Changing a nanobody against the archaeal protein Mpt1_c12220

The surface that the binder covered on Mpt1_c12220, an archaeal UPF0201 protein, was made of two helical stretches, the N-terminus and a C-terminal loop. It mixed acidic side chains with exposed hydrophobic ones.

Target sequence: MVSVQITCPVYPSEDPEKVKDAILNIFPGASLETDDRWIRGEADTDKFYKLIRKQKILDSTRSMMFKGARGGRITLHLNKQVAVVGKISFTEPRTILGTITVTIECDDPEVLIDSIAPRTVDGEEV

Starting nanobody: QVQLQESGGGLVQAGGSLRLSCAASGNIDLILGVGWYRQAPGKEREFVAAITRNGYTKYADSVKGRFTISRDNAKNTVYLQMNSLKPEDTAVYYCASVVNNYWGQGTQVTVSS

Co-folded model of the target and the binder:
Amino acid sequence: MVSVQITCPVYPSEDPEKVKDAILNIFPGASLETDDRWIRGEADTDKFYKLIRKQKILDSTRSMMFKGARGGRITLHLNKQVAVVGKISFTEPRTILGTITVTIECDDPEVLIDSIAPRTVDGEEV
Amino acid sequence: QVQLQESGGGLVQAGGSLRLSCAASGNIDLILGVGWYRQAPGKEREFVAAITRNGYTKYADSVKGRFTISRDNAKNTVYLQMNSLKPEDTAVYYCASVVNNYWGQGTQVTVSS
């Protein structure tokens, strides 16, 4: 069983619809609601794992997923501005404008991480 | 959209063997890894084994050394070879996509003492 949750703050300087669109560029199937200056919703990884292959960031994604893994939960922080152009960039959790926070609940993080972002040799999946 | 179909379940005596199959169809590019799970009556569904597209495998402690997961990419099929079966292995076995919530309907495995 895999659950993907998105949370993202919307600051007064930001347009909530533009922040939603940025999230949908990475997670187009996401069901997003805005509540009290926060966007929240459920998503899947169907486009995410394709984007990390297209961008050739498997190794860094793998590293960030393991770094963010705690028990049966994986937490990732994506840059909101990079997401506006349909690209993935990992960022620090404490940025000025906040992050697109992706929380993945799963039975086995090691199996999930190896499936989404496997090890590479010479930039290619093994 | 992805379809997963289990087969190969049945009744077997303790110490016996069965091989389960999980055939994938539809948009198989979405299948990056397959896991086997089982649910005995009155129990929660539990992890059994998984294999990723790149061949990484993991097993539950309760089945290590007895079960072997493998894949045939040409047939888009994942296998679970179950040896030295015990009555405690009696359950409905499900295959599922590791990274998304595509599940098969399950196949019954019954191990008699």
């Amino acid at each position: 069983m895999v659950s993907v949750q998105i949370t993202c703050p919307v600051y007064p300087s930001e347009d909530p619809e533009k922040v939603k669109d940025a999230i949908l560029n990475i997670f187009p199937g996401a069901s997003l609601e805005t509540d009290d200056r926060w966007i929240r919703g459920e998503a899947d990884t169907d486009k995410f794992y394709k984007l990390i292959r297209k961008q050739k960031i498997l190794d860094s994604t793998r590293s960030m997923m393991f770094k963010g893994a705690r028990g049966g939960r994986i937490t990732l922080h994506l840059n909101k501005q990079v997401a506006v152009v349909g690209k993935i960039s990992f960022t620090e959790p404490r940025t000025i404008l906040g992050t697109i926070t992706v929380t993945i609940e799963c039975d086995d993080p090691e199996v999930l991480i190896d499936s989404i972002a496997p090890r590479t040799v010479d930039g290619e999946e093994v | 959209q992805v379809q997963l179909q289990e087969s190969g379940g049945g009744l077997v005596q303790a110490g016996g063997s069965l091989r389960l199959s999980c055939a994938a169809s539809g948009n198989i590019d979405l299948i990056l890894g397959v896991g086997w799970y089982r649910q005995a009556p009155g129990k929660e569904r539990e992890f059994v084994a998984a294999i990723t597209r790149n061949g990484y495998t993991k097993y539950a402690d309760s089945v290590k050394g007895r079960f072997t997961i493998s894949r045939d990419n040409a047939k888009n099929t994942v296998y679970l070879q179950m040896n030295s079966l015990k009555p405690e292995d009696t359950a409905v076995y499900y295959c599922a996509s590791v990274v998304n919530n595509y599940w098969g309907q399950g196949t019954q495995v019954t191990v008699s003492s």

Residues are numbered sequentially along each chain, without an antibody numbering scheme. All structures and outcomes here are unverified predictions from a model, not measurements.

At the start, the binder's CDR1 loop lay against target Asp46, Tyr49 and Ser115. CDR2 ran along the target from Asp108 to Pro118, while CDR3 touched target Val111, Leu112, Ile116 and Val2. Each mutant was made from, and compared with, the best design so far, called the incumbent. All changes were in the binder.

1. Leu30Met/Asn54Tyr/Val98Leu was predicted to bind worse than the starting design. In CDR2, Tyr54 kept its contact with target Pro118, reached Val126, and hydrogen-bonded to the target's Arg53 and Glu125. Leu98 in CDR3 still touched target Val111, but Met30 in CDR1 nearly lost target Asp46. The added contacts brought no net gain, and no single change could be blamed.

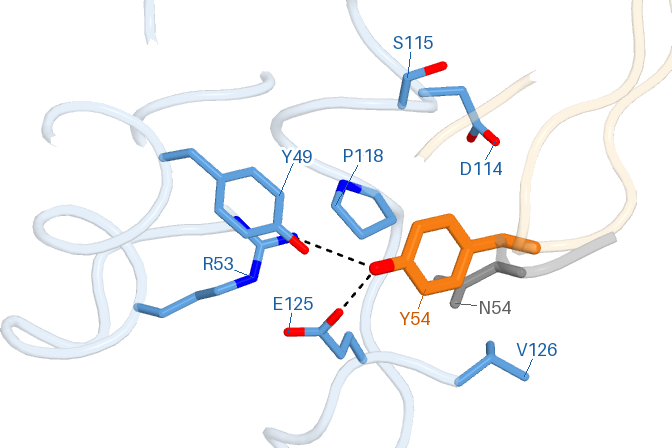
Asn54Tyr near target Arg53, Pro118, Glu125 and Val126, with the old side chain gray, the new one orange and target residues blue. Each close-up shows one of several predicted models, with close polar atoms joined by dashes; the text goes by what most predictions agree on, which may be fewer bonds.

2. Asp29Asn/Asn101Asp/Tyr102Leu was computed to be strongly unfavorable, with no reliable placement on the target. Binder Asp29 had made a backbone hydrogen bond to target Tyr49, and Asn101 had bonded to the backbone of target Val2, whereas Tyr102 had no consistent contact. Disturbing either bond may have mattered.

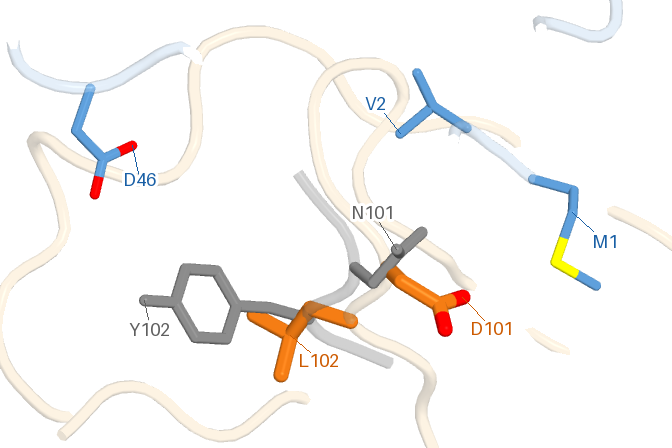
Asn101Asp/Tyr102Leu with target Met1, Val2 and Asp46.

3. Leu30His/Leu32Trp/Asn54Val came out far behind in the prediction. His30 added a hydrogen bond to target Asp46, but Trp32 kept only target Tyr49 and lost Ser115, and Val54 moved from target Pro118 to Glu125 and Val126. The indole may have been too bulky to sit between the two helical stretches as leucine had.

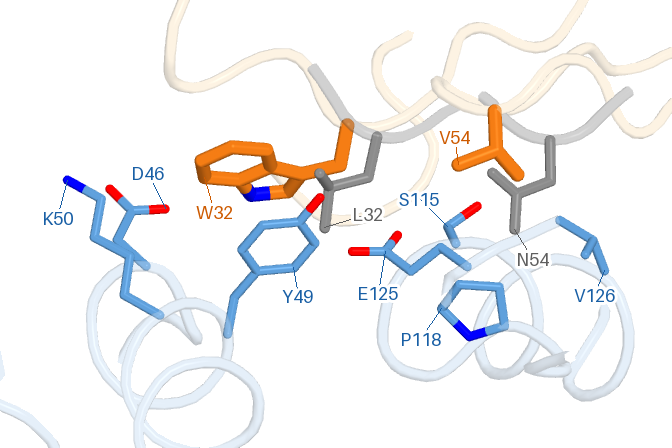
Leu32Trp/Asn54Val with target Tyr49, Ser115, Pro118, Glu125 and Val126.

4. Asn101Gln alone was expected to reduce affinity sharply, and the complex could not be modelled with confidence. Glutamine carries the same amide one carbon further out, so the hydrogen bond to the target's Val2 backbone probably depended on exact reach.

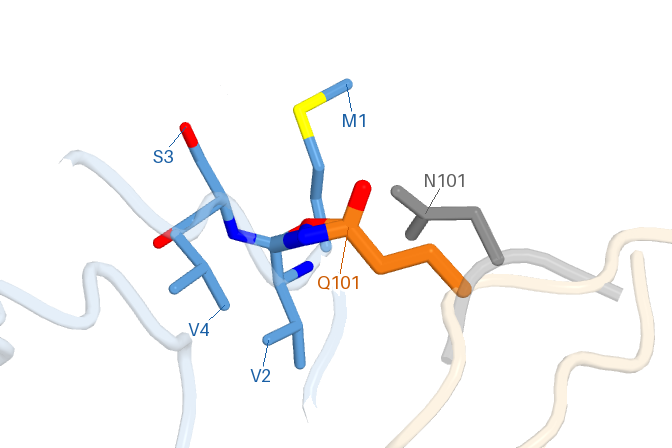
Asn101Gln beside target Met1 through Val4.

5. For Tyr56Trp/Val98Leu, the predicted effect was strongly negative, and the binding arrangement was left uncertain. Tyr56 of CDR2 had lain across target Glu110, Val111 and Asp114, hydrogen-bonding to Glu110. Both changes added bulk beside target Val111, where crowding was a plausible cause.

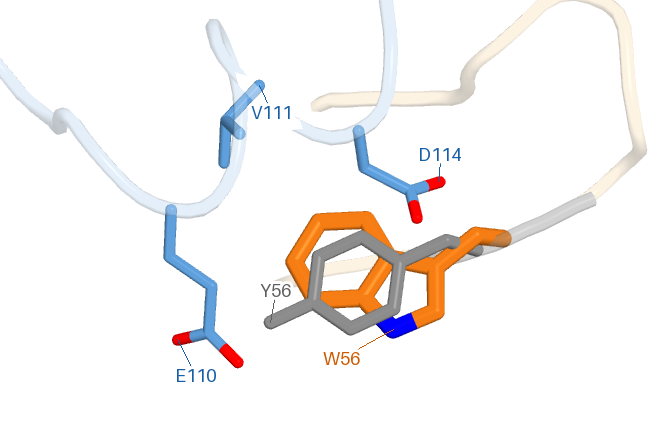
Tyr56Trp with target Glu110, Val111 and Asp114.

6. Val98Thr was predicted to bind better and became the incumbent. Threonine has nearly the shape of valine, with a hydroxyl replacing one methyl. It preserved the packing against target Val111 and added a hydrogen bond to target Ser115, the likely source of the gain.

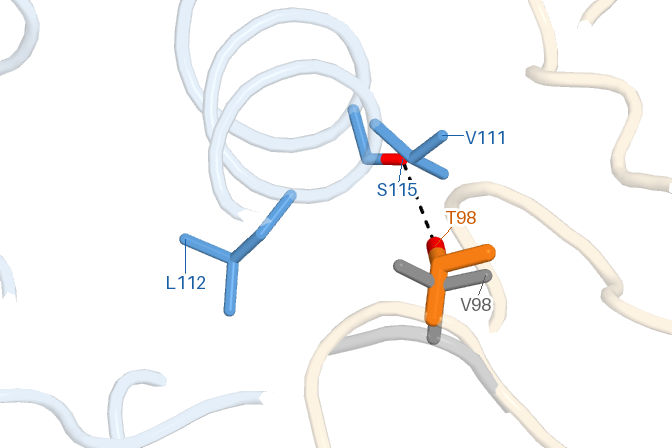
Val98Thr with target Val111, Leu112 and Ser115.

7. Tyr56Leu/Asn100Arg came out about level in the prediction and was not kept. Leu56 covered the same target residues as tyrosine but could not hydrogen-bond to Glu110. In CDR3, where Asn100 had only grazed the target, Arg100 lay against target Asp44 and formed a salt bridge with Asp46. Binder Asp29 and Leu30 lost their contacts, so gains and losses may have cancelled.

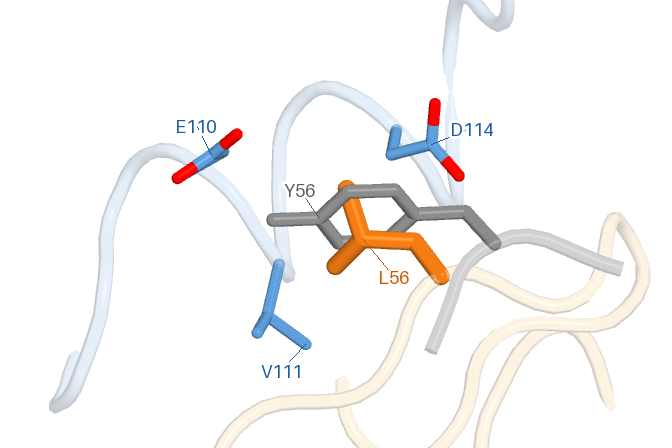
Tyr56Leu with target Glu110, Val111 and Asp114.

8. Ala50His/Asn54His/Tyr56Phe fell far behind in the prediction and yielded no trustworthy complex. These CDR2 changes put a ring where Ala50 had touched target Val111, put another beside target Pro118 and Val126, and removed the hydroxyl that bonded to target Glu110. Their effects could not be separated.

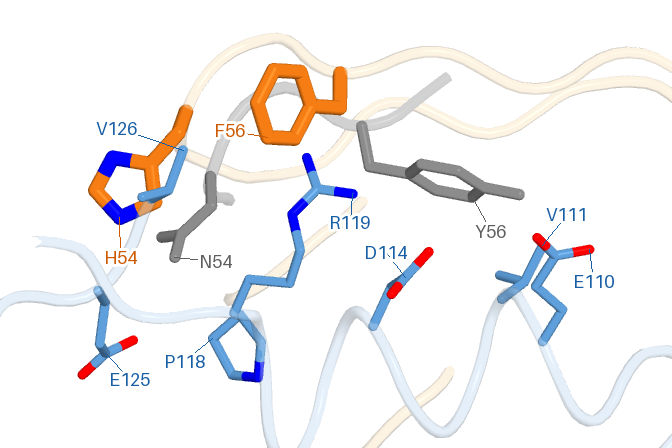
Asn54His/Tyr56Phe with target Glu110, Val111, Asp114, Pro118 and Val126.

9. Leu32Ile/Tyr56Leu was predicted to bind much worse. The incumbent's Leu32 touched target Tyr49, Ser115 and Ile116, but Ile32 missed Ile116. Leu56 lost both target Val111 and the hydrogen bond to Glu110. Binder Asp29, Thr52 and Asn54 also gave up contacts, suggesting that both loops had loosened.

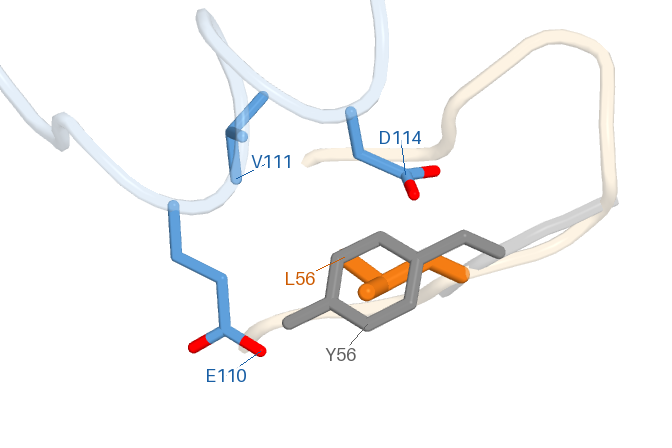
Tyr56Leu beside target Glu110, Val111 and Asp114.

10. Leu32Ile by itself was computed to be unfavorable. Ile32 touched the same target residues as leucine, although the backbone hydrogen bond from binder Asp29 to target Tyr49 disappeared. Branching nearer the backbone may have shifted CDR1. The steeper drop in mutant 9 suggested that Tyr56Leu had carried its own cost.

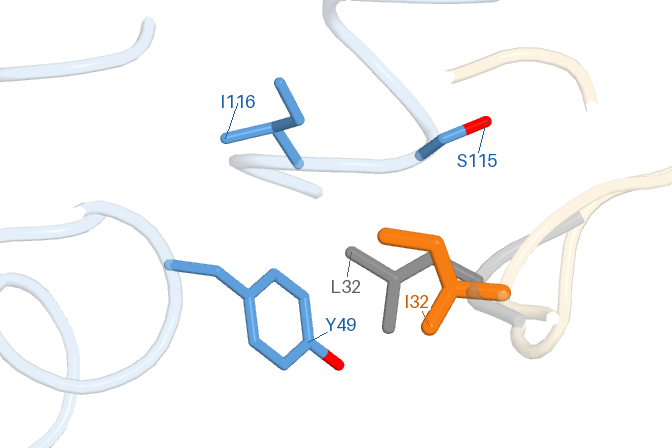
Leu32Ile with target Tyr49, Ser115 and Ile116.

11. Asn100Trp was expected to reduce affinity greatly. The indole rested on target Thr45 and Asp46, while binder Asp29, Leu30 and Thr52 lost contacts. Mutant 7 had absorbed the same losses, perhaps because arginine offered this acidic patch a positive charge as well as bulk.

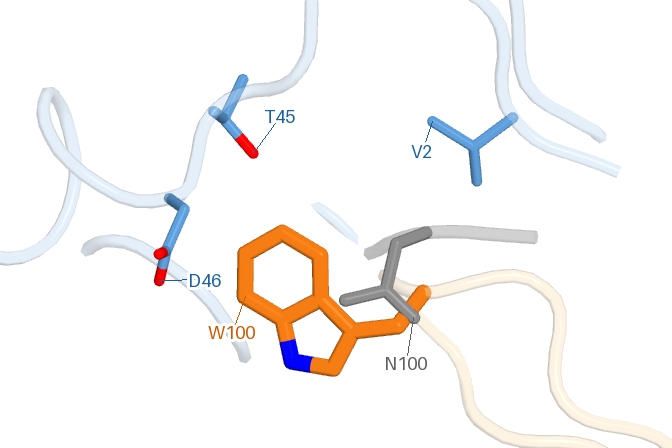
Asn100Trp with target Val2, Thr45 and Asp46.

12. Ala50Asp/Asn101Arg had a large negative predicted effect, and no dependable complex emerged. Asp50 placed a charge where a methyl had met hydrophobic target Val111, and Arg101 replaced the short amide that bonded to the target's Val2 backbone. Either could have sufficed.

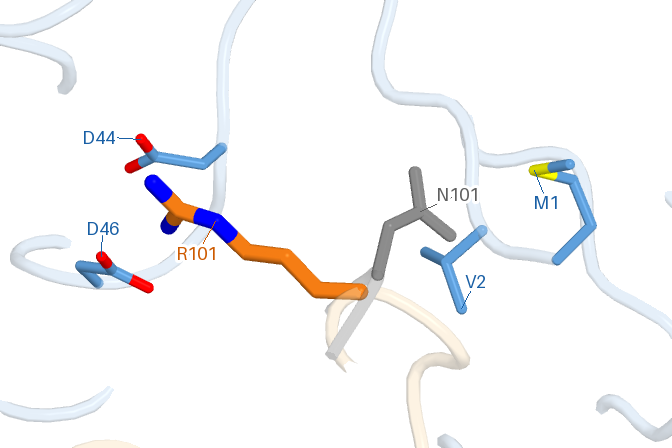
Asn101Arg, laid onto the incumbent's pose, with target Met1, Val2, Asp44 and Asp46.

13. Leu32Ile/Asn54Gly/Asn100Arg came out ahead in the prediction, and all three changes entered the incumbent. Arg100 formed salt bridges with target Asp44 and Asp46. Ile32 held leucine's contacts, while Gly54 left target Pro118 and only brushed Val126. Binder Asp29 lost its bond to target Tyr49, but the binder's Arg53 gained one to that residue. Since Leu32Ile alone had been unfavorable, the benefit probably came from the new charge, the smaller residue at 54, or the combination.

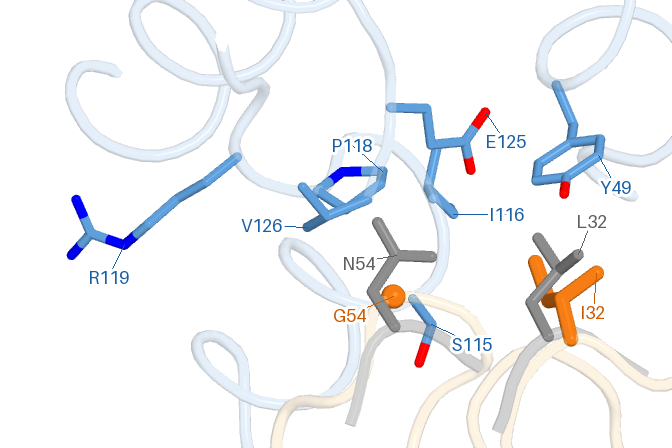
Leu32Ile/Asn54Gly with target Tyr49, Ser115, Ile116, Pro118 and Val126.

14. Gly54Asp was predicted to bind far worse. Asp54 made a salt bridge with the target's Arg53 and touched target Pro118, yet binder Leu30, Ile32 and Ala50 lost their packing on target Asp46, Ile116 and Val111, respectively. Accommodating the carboxylate may have pulled the binder out of position.

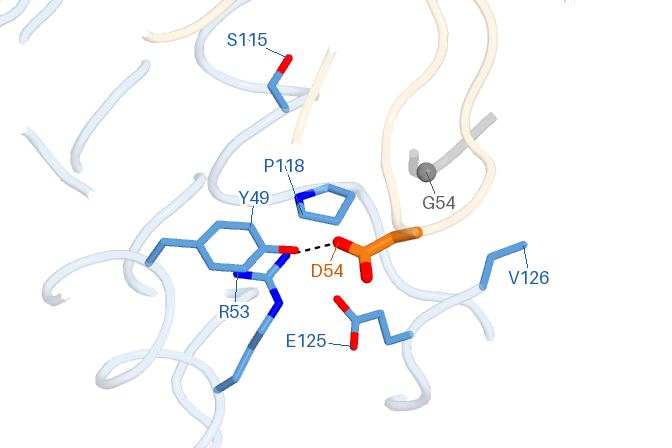
Gly54Asp with target Arg53, Pro118, Glu125 and Val126.

15. Ile32Thr/Tyr56Asn/Val99Ser was computed to be highly unfavorable, with no convincing bound arrangement. Binder Ile32 and Val99 had both packed against target Ile116, and Tyr56 had covered target Val111. Making all three smaller and more polar probably removed too much hydrophobic contact.

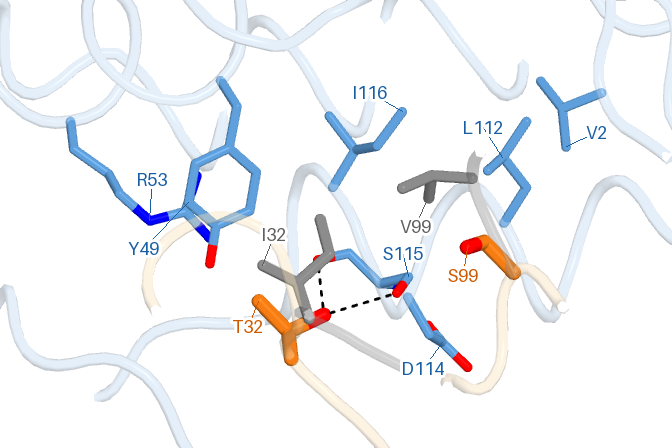
Ile32Thr/Val99Ser with target Tyr49, Leu112, Ser115 and Ile116.

16. For Lys58Arg in CDR2, the predicted effect was negative. Lysine had packed on target Val111 and paired with Asp108. Arginine paired instead with target Glu110 and Asp114, but came near the like charge of target Arg62. Binder Thr52 lost its hydrogen bond to target Asp114, and Ile32 lost target Ile116. Repulsion and these losses apparently outweighed the new salt bridges.

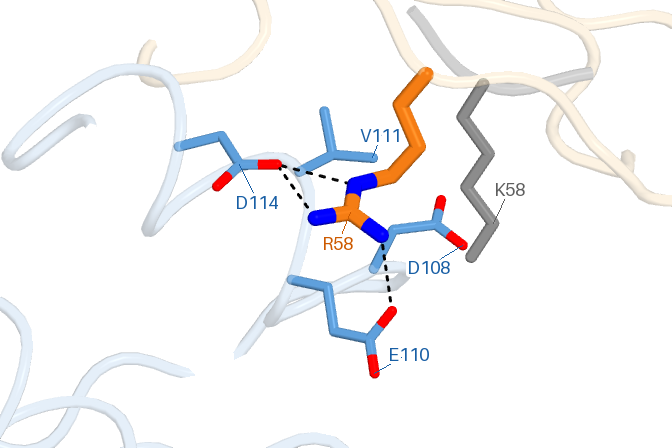
Lys58Arg with target Asp108, Glu110, Val111 and Asp114.

17. Thr52Asn/Gly54Ser was expected to enhance affinity and became the incumbent. Thr52 had hydrogen-bonded to target Asp114 and packed there and on Ser115, whereas Asn52 bonded to the Asp114 backbone. Ser54 settled against target Val126, and the binder's framework Phe47 reached target Val111. However, binder Tyr56 let go of target Glu110, and binder Arg53 lost its bond to target Tyr49. The contacts did not clearly explain the gain, and neither change was tested alone.

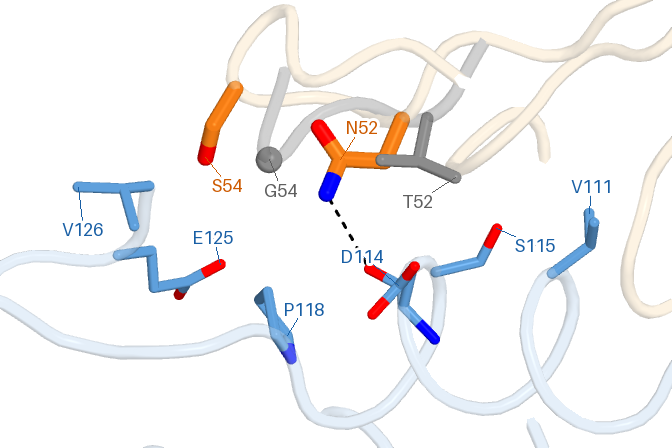
Thr52Asn/Gly54Ser with target Asp114, Ser115, Pro118 and Val126.

Mutant 17 was the best design overall, carrying Leu32Ile/Thr52Asn/Asn54Ser/Val98Thr/Asn100Arg. It was predicted to bind far better than the starting nanobody, with a confidently modelled interface.

Final sequence: QVQLQESGGGLVQAGGSLRLSCAASGNIDLIIGVGWYRQAPGKEREFVAAINRSGYTKYADSVKGRFTISRDNAKNTVYLQMNSLKPEDTAVYYCASTVRNYWGQGTQVTVSS

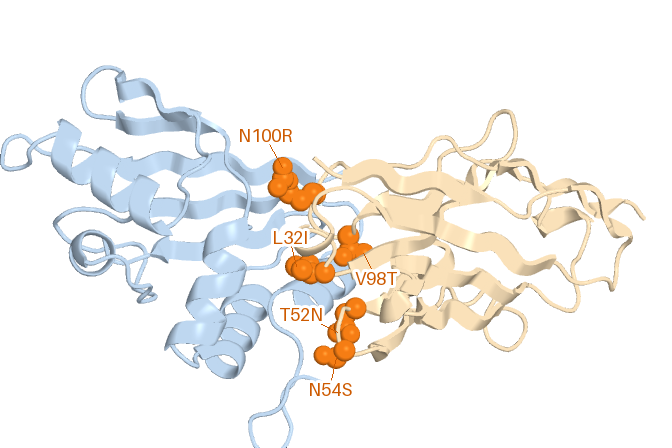
The final complex, with the target pale blue, the binder pale orange and side chains that differ from the start as orange spheres.

The predictions favored a binder that covered the target's hydrophobic residues with modest side chains. Target Val111 was met by binder Phe47, Ala50, Lys58 and Thr98, and target Ile116 by binder Val99 and an aliphatic residue at 32 that also reached target Tyr49. Leucine did better there in isolation, although isoleucine served in the final combination.

Around this core, they favored well-placed polar groups: Thr98 for target Ser115 and Asn101 for the target's Val2 backbone, each supported by a single change. Arg100 beside target Asp44 and Asp46, Asn52 at the target's Asp114 backbone, and glycine or serine at 54 were favored only in combinations. Lysine was preferred to arginine at 58, and no replacement of Tyr56 came out ahead.

The predictions argued against tryptophan at binder positions 32, 56 and 100, bulky or acidic residues at 54, and replacing Ala50 or Asn101, although several of these were tried only alongside other changes. A new hydrogen bond or salt bridge tended not to help when it came at the expense of existing packing.